# Shaping a nanobody against a nucleotidyl transferase domain protein

Our target was a polymerase nucleotidyl transferase domain-containing protein from the Terrabacteria group.

Target sequence: MIKGSIMKLKQLLFKKRKEILRIAAKHGAYNIRIFGSVARGEDNENSDIDFLIDYDLSKTSSWFPMGLIVELETLLKHKVDIATDDSLHEFIRDKILEEAIKL

Starting nanobody, numbered sequentially along the chain: QVQLVESGGALVQPGGSLRLSCAASGFTDIIIIMRWYRQAPGKEREWVAAIQIRNGRTTYEDSVKGRFTISRDDARNTVYLQMNSLKPEDTAVYYCAAITTRYKTDGYLLLYEFHWGQGTQVTVSS

This is the structural model for those sequences.
Amino acid sequence: MIKGSIMKLKQLLFKKRKEILRIAAKHGAYNIRIFGSVARGEDNENSDIDFLIDYDLSKTSSWFPMGLIVELETLLKHKVDIATDDSLHEFIRDKILEEAIKL
Amino acid sequence: QVQLVESGGALVQPGGSLRLSCAASGFTDIIIIMRWYRQAPGKEREWVAAIQIRNGRTTYEDSVKGRFTISRDDARNTVYLQMNSLKPEDTAVYYCAAITTRYKTDGYLLLYEFHWGQGTQVTVSS
Repeated sequence: MIKGSIMKLKQLLFKKRKEILRIAAKHGAYNIRIFGSVARGEDNENSDIDFLIDYDLSKTSSWFPMGLIVELETLLKHKVDIATDDSLHEFIRDKILEEAIKL
Repeated sequence: QVQLVESGGALVQPGGSLRLSCAASGFTDIIIIMRWYRQAPGKEREWVAAIQIRNGRTTYEDSVKGRFTISRDDARNTVYLQMNSLKPEDTAVYYCAAITTRYKTDGYLLLYEFHWGQGTQVTVSS
């Protein structure tokens, strides 16, 4: 039964939490957090989903993080961006870490 | 103008040692991971060693653990592969690769790119 309300992406992500974490672990990623419009509650049905992750270098594939992105997009039916601690510019790092929500 | 240049490949005897260098130049993007790969004749390119640039963490393919060491020189933007106890099966062209990231013009979307050098030949034979 569909309740007739639109589910916010944050609620979708927590509903699919186990599947997201399983996919992430398969690609060597852990400490999965969300940031951006979804974390701020400013998302709409067309919003991108921004994940902030840590990773274990020994478990990543040769094509990391693209394989992770593609699999998450397939699961979530939205565009996915991946940031890692080492990919964040100093300028925006503090803002992203402050707003990030652990999944 | 982005360039990775490998050097140090040579012909060596079994049990010998070599140090490969990979010099990165022209990069304006953040390099997050550097890796060494190798490709033997008739085989697919395989991963050998990797280093995460920010924290210095390293990892190795099982067949080279204990014999090969990846390291970096931040001042020269260069990564090294020290290869000890070389075996005939280590014969291959060795490639350096860099995984970089940059922001798109909107400031938040990240693009990941893979950059490859041209390779340096290592031959281990008696």

Every structure and every shift in binding here came from computation, with nothing measured.

## Candidate 1

For the I33Y, R54E, Y112W variant, predicted affinity declined sharply from the starting design, our first running best. Binder R54 had formed a salt bridge with target D85 and rested against D86, so glutamate plausibly met repulsion. Binder I33 had touched target Y55 and L57, and binder Y112 target P65 and I82. No reliable pose emerged to show how the larger rings fitted.

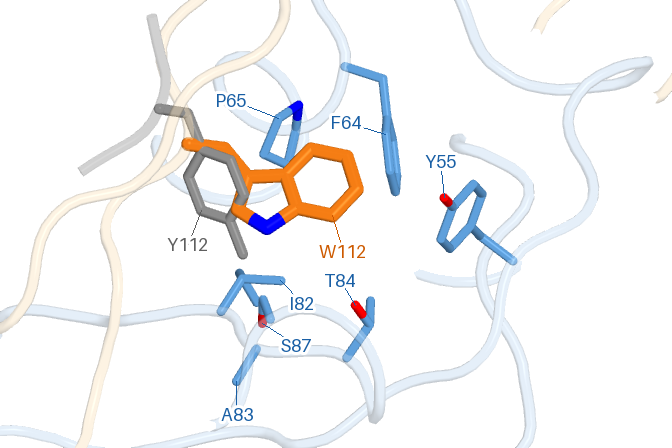
Y112W near target P65, I82 and T84, with the old side chain gray, the new one orange and target residues blue. These views use one predicted model apiece and draw its polar contacts as dashes; only those that persist from model to model count as bonds in the text.

## Candidate 2

The binder bearing R35Q, I51L and Y103R underperformed the running best in the prediction. Binder R35 had hydrogen-bonded to target T60 and the backbone of S61 and S62, and binder Y103 to the backbone of target S87 and H89. Binder I51 had only grazed the target. Disturbing those bonds was a plausible cost, though the new pose was uncertain.

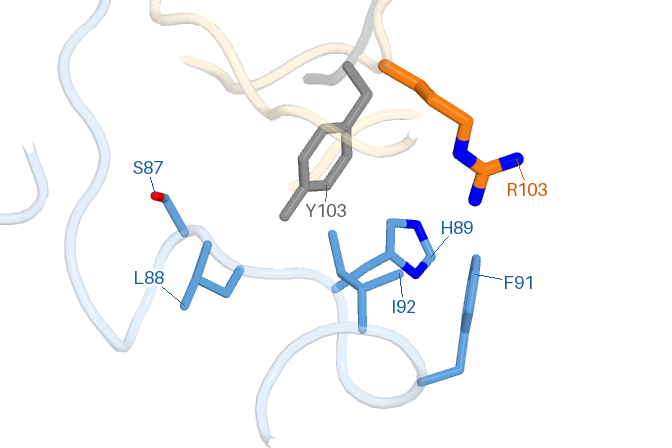
Y103R near target S87, H89 and I92.

## Candidate 3

Computed against the running best, T59D, Y103R and L109I came out negative for binding. Binder T59 had leaned on target L57 and S58, binder Y103 on target H89 and I92, and binder L109 on target D81. Putting charges beside the nonpolar L57 and I92 of the target may have hurt, but there was no dependable structure to check.

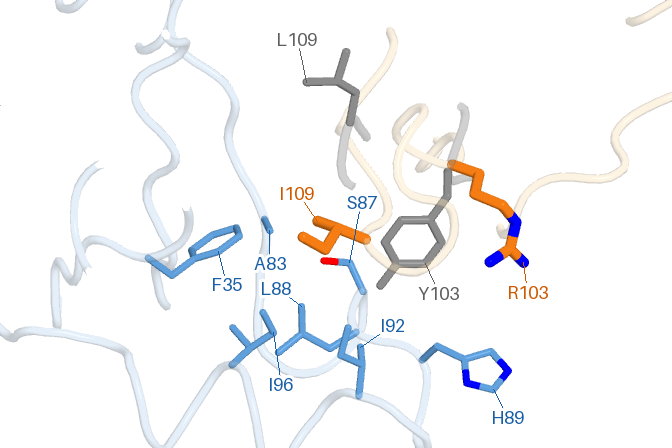
Y103R and L109I with target F35, H89 and I92.

## Candidate 4

For the A50I, R54D, T101N variant, modelled affinity fell steeply, and the pose was unresolved. Again an acid replaced binder R54 beside target D85 and D86, inviting repulsion. Isoleucine may also have crowded target L57, where the binder's small A50 had sat, while T101N altered a contact with target S87.

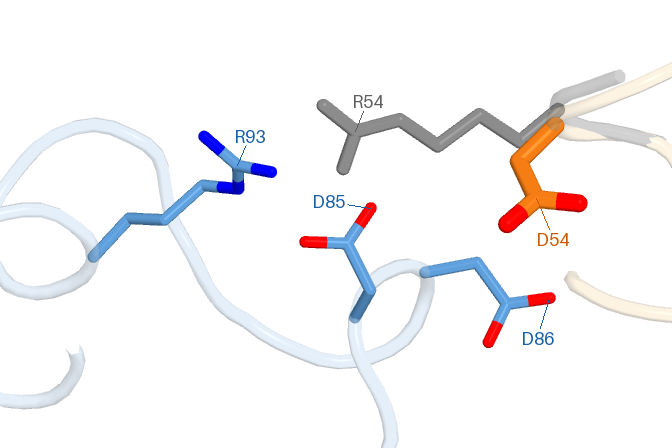
R54D, laid onto the earlier design's pose, near target D85, D86 and R93.

## Candidate 5

The binder bearing I32H, R35T and F114H was predicted to trail the running best. Binder I32 had covered target D86 and S87, and binder F114 target S62 and W63. Histidine is more polar than either, and threonine was probably too short to keep the hydrogen bonds of binder R35. Without a trustworthy pose, these remained inferences.

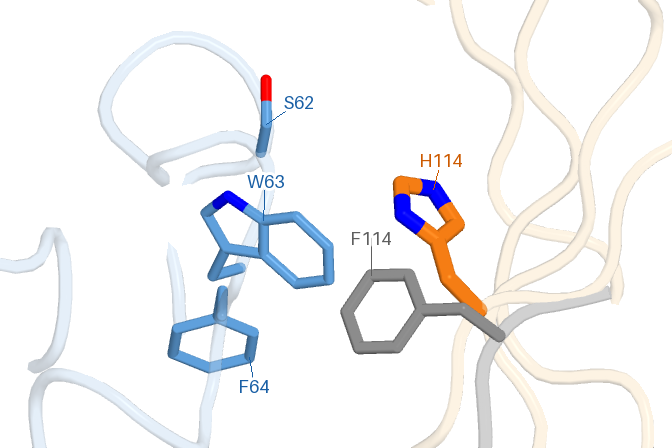
F114H, laid onto the earlier design's pose, beside target S62, W63 and F64.

## Candidate 6

With R35Y, I51L and R54T, the computed outcome against the running best was negative for binding. Two binder arginines went at once: R35 from the target loop at T60 to S62, and R54 from target D85 and D86. Their neutral replacements may have matched those sites poorly, although the variant could not be placed with confidence.

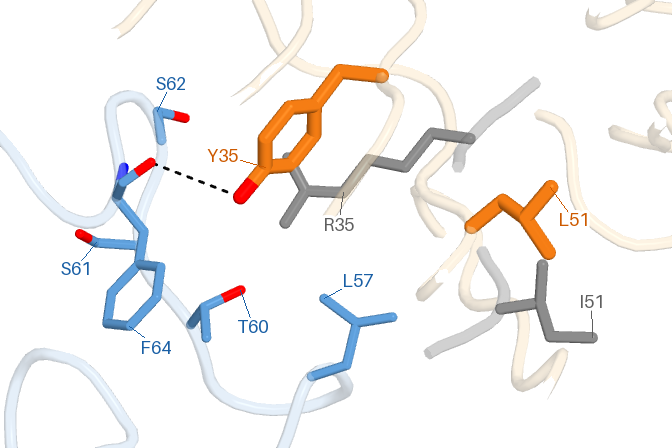
R35Y and I51L with target L57, T60, S61 and S62.

## Candidate 7

For the I32H, R54T, T59N variant, expected affinity dropped sharply. The first two changes replaced residues lying against target D86, and threonine could not keep the salt bridge to target D85. The third replaced a neighbour of target L57 and S58. No firm pose showed which mattered most.

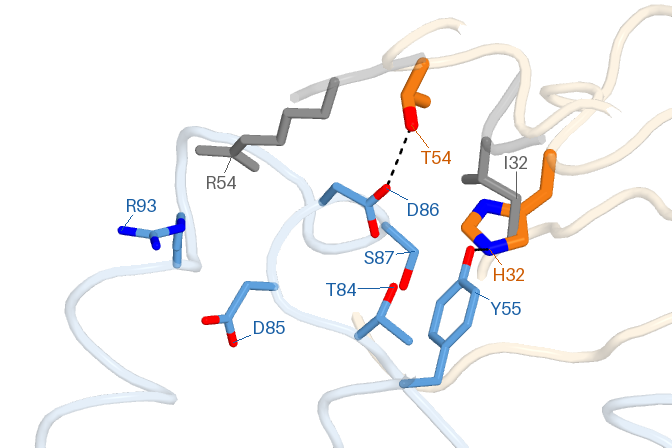
I32H and R54T near target D85, D86 and S87.

## Candidate 8

The binder bearing I33Y, R54F and G107Y fell far short of the running best in predicted binding. Each change brought an aromatic ring, one in place of the charge facing target D85, another where binder G107 had just brushed target I92. Crowding or lost charge pairing could have been responsible, but the pose was unreliable.

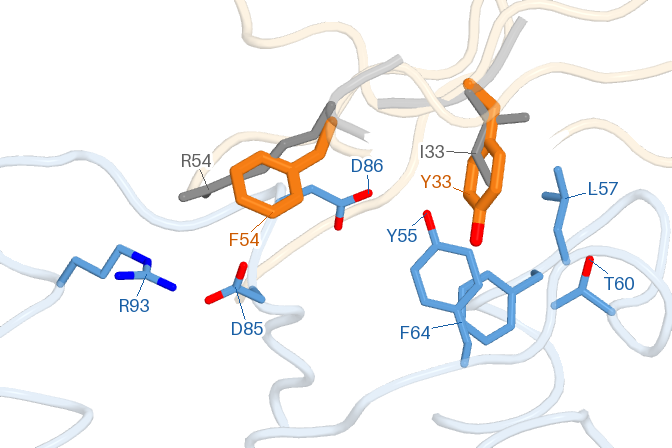
I33Y and R54F, laid onto the earlier design's pose, with target Y55, L57, D85 and D86.

## Candidate 9

Computed against the running best, A50K, Q52M and L109H were strongly negative for binding. Methionine could not be expected to keep the hydrogen bonds from binder Q52 to target Y55 and D86, and lysine brought bulk and charge next to target L57. With no convincing pose, histidine's effect near target D81 was unknown. The starting design remained the running best.

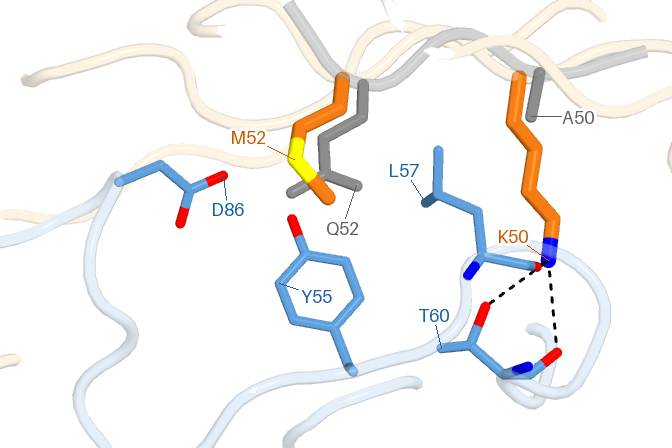
Q52M and A50K near target Y55, L57 and D86.

## Candidate 10

For the T105Y, L109R, Y112W variant, predicted affinity improved. Binder L109 had merely rested on target D81, whereas R109 formed salt bridges with target D48 and D81 and touched D50. A positive side chain now faced an acidic patch, a likely source of the gain.

Binder W112 kept the hydrogen bond to the backbone of target I82 and the contact with P65, while its other packing moved from target I82 to T84 and S87. Position 105 made no lasting contact before or after. No change was tested alone, and all three were carried forward.

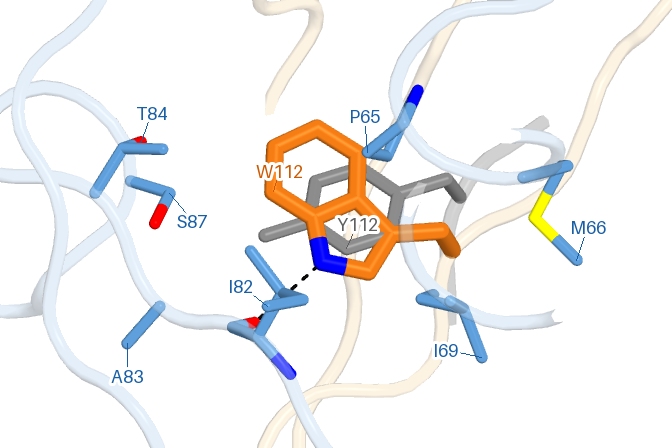
Y112W among target P65, I82, T84 and S87.

## Candidate 11

The binder bearing I30T, Q52R and L110I outperformed the new running best in the prediction. Binder Q52 had hydrogen-bonded to target Y55 and D86. Arginine kept the bond to target Y55, reached its backbone too, and made a salt bridge with D86. Its length and charge seemed to suit this site.

Binder T30 had no steady contact, and binder I110 stayed on target A83 but left S87. Binder W112 also left target S87, whose backbone gained a hydrogen bond from binder Y103. This candidate became the running best.

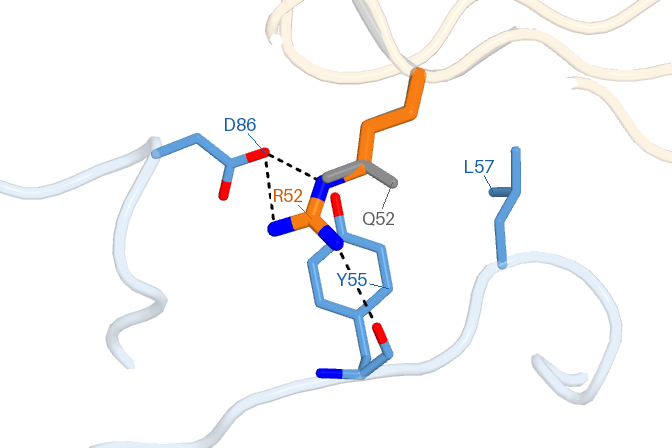
Q52R beside target Y55, L57 and D86.

## Candidate 12

With D29S, I33Q and R57E, the computed outcome against the running best was essentially flat. Binder Q33 traded packing against target Y55 and F64 for a hydrogen bond to Y55, while still touching L57. Binder E57 settled against target L57 but approached the like charge of target D56. Binder R35 moved a backbone hydrogen bond from target S61 to F64, and position 29 stayed out of contact. Gains and losses may have cancelled, and the changes were not kept.

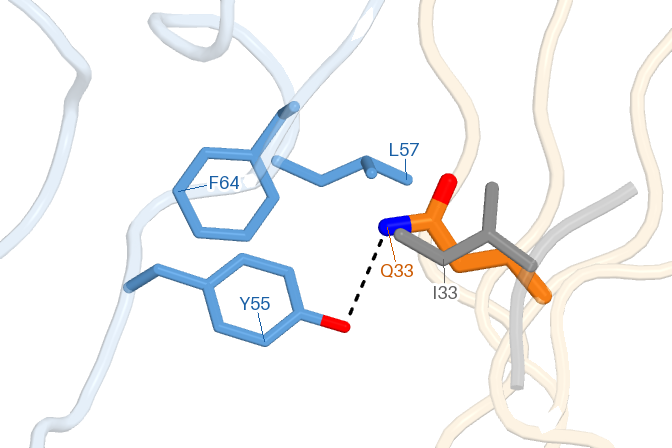
I33Q near target Y55, L57 and F64.

## Candidate 13

For the R35I, Y108N, F114P variant, modelled affinity declined steeply, with no credible pose. Isoleucine's side chain could not replace the hydrogen bonds from binder R35 to target T60, S61 and S62. Proline removed the ring lying on target W63 and may have distorted CDR3. Binder Y108 had made only glancing contact.

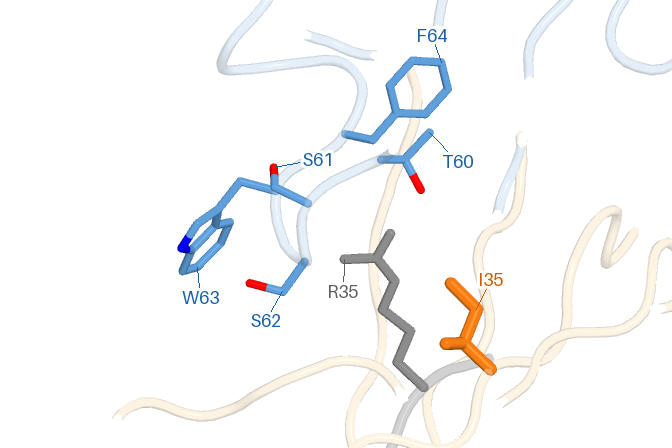
R35I beside target T60, S61 and S62.

## Candidate 14

The binder bearing I33Q, R109V and F114S was predicted to underperform the running best by a wide margin. Binder V109 touched target F35 but gave up the salt bridge to D48, and binder S114 lost hold of target W63. The pose shifted, with binder Q33 bonding to target Y55 and D86, and binder R35 losing its backbone bonds to target S61 and S62. Since I33Q had been tolerated in candidate 12, suspicion fell on the other two changes.

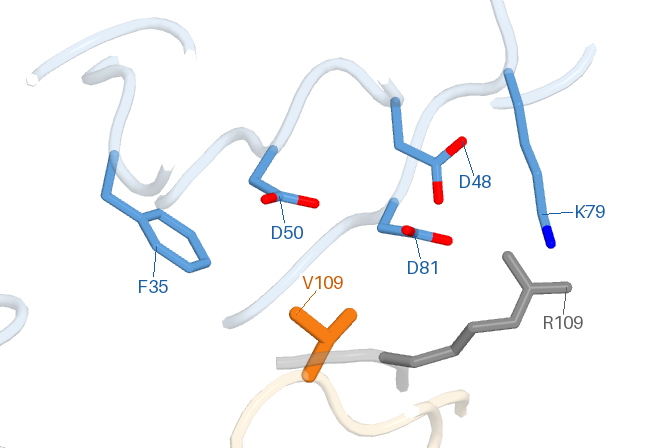
R109V with target F35, D48, K79 and D81.

## Candidate 15

Computed against the running best, I32V, I99T and Y108G came out positive for binding. Every side chain got smaller. Binder V32 only skimmed target D86 and S87, where isoleucine had packed, and positions 99 and 108 stayed marginal.

Those local contacts did not explain the gain. Elsewhere, binder R52 added a salt bridge to target D54 and contact with L57, and binder Y37 swapped a hydrogen bond for packing at target S62. Binder I33 and T101 lost contact with target F64 and S87, respectively. Perhaps trimming let the interface settle differently. All three changes joined the running best.

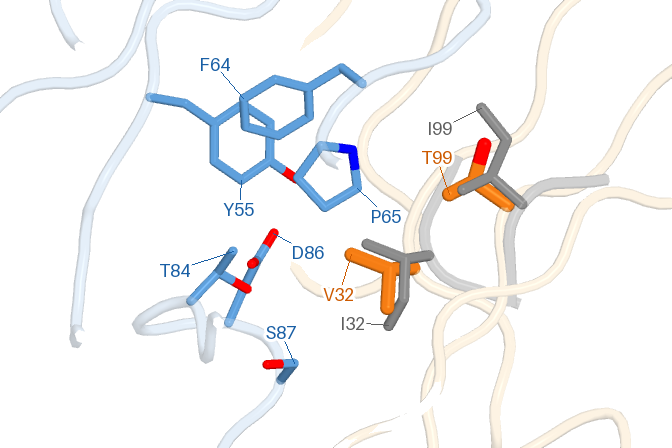
I32V and I99T near target Y55, F64, D86 and S87.

## Candidate 16

For the R52F, T59H, R109E variant, predicted affinity fell sharply, and no reliable pose was found. Binder R52 had paired with target D54 and D86, and binder R109 with target D48 and D81. Removing one charge and reversing the other probably undid both pairings. Any effect of histidine beside target L57 and S58 could not be separated out.

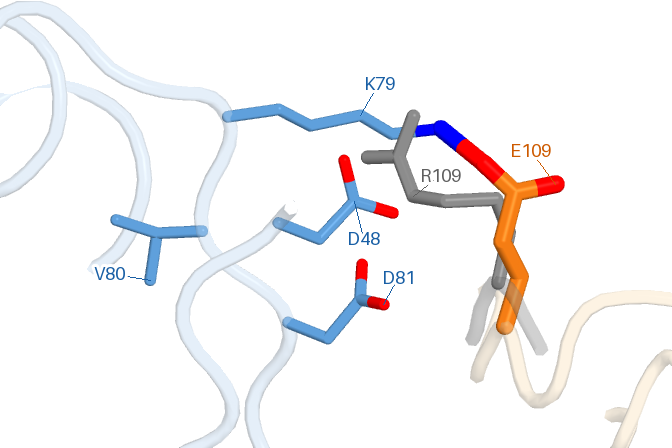
R109E near target D48, K79 and D81.

## Candidate 17

The binder bearing I33F, R57E and R109G lagged far behind the running best in computed binding. Binder G109 lost the salt bridges to target D48 and D81, and binder F33 touched target F64 instead of Y55 and L57. Binder E57 again sat near target D56, while binder R52 lost its bridge to target D54. Poorer charge matching was a likely contributor.

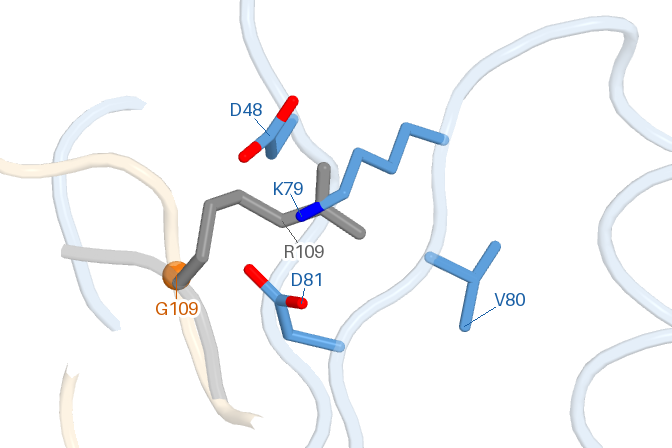
R109G near target D48, K79 and D81.

## Candidate 18

With I33Y, R52W and T99W, the computed outcome against the running best was strongly negative. Binder W99 spread over target W63 through M66, and binder Y33 hydrogen-bonded to the backbone of target F64. Binder W52 still hydrogen-bonded to target Y55 and D86, but the salt bridges were gone. Binder Y37, A50 and F114 also lost packing against target S62, L57 and F64, respectively. The new aromatic contacts apparently could not repay those losses.

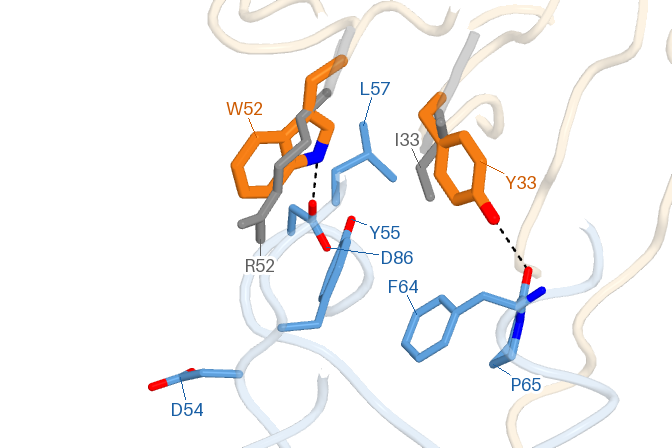
R52W and I33Y with target D54, Y55, F64 and D86.

## What the target wanted from a binder

Candidate 15 was the overall best, predicted to bind far better than the start. It carried I30T, I32V, Q52R, I99T, T105Y, Y108G, L109R, L110I and Y112W.

Final sequence: QVQLVESGGALVQPGGSLRLSCAASGFTDTIVIMRWYRQAPGKEREWVAAIRIRNGRTTYEDSVKGRFTISRDDARNTVYLQMNSLKPEDTAVYYCAATTTRYKYDGGRILWEFHWGQGTQVTVSS

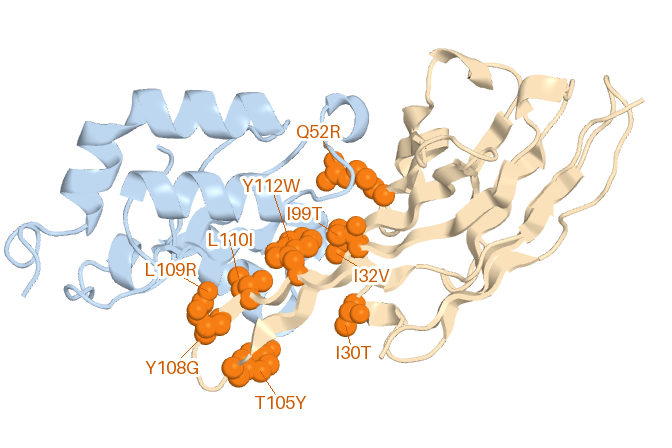
The final complex, with the target pale blue, the binder pale orange and side chains that differ from the start as orange spheres.

The predictions favored long, positive side chains facing the target's acids: binder R52 at target D54 and D86, and binder R109 at target D48 and D81. They also favored keeping binder R35, which hydrogen-bonded to target T60 and S61, and binder R54, which ended up bonded to the backbone of target D86. Every candidate that replaced one of these arginines fared worse, though always with other changes alongside.

Around them, the confidently modelled final interface used compact side chains at binder I33, A50 and T59 against target L57, and binder I110 along target D81 and A83. Aromatic rings supplied further packing: binder W112 on target P65, I82 and T84, binder F114 on target W63, F64 and M66, binder Y103 on target I92, and binder Y37 on target S62.

The predictions disfavored combinations that put acids at binder positions 54 or 109, placed rings at 33 or 52, enlarged 50, or removed the rings at 103 or 114. They favored matching the target's charges, preserving that packing, and leaving lightly engaged positions such as 32, 99 and 108 small.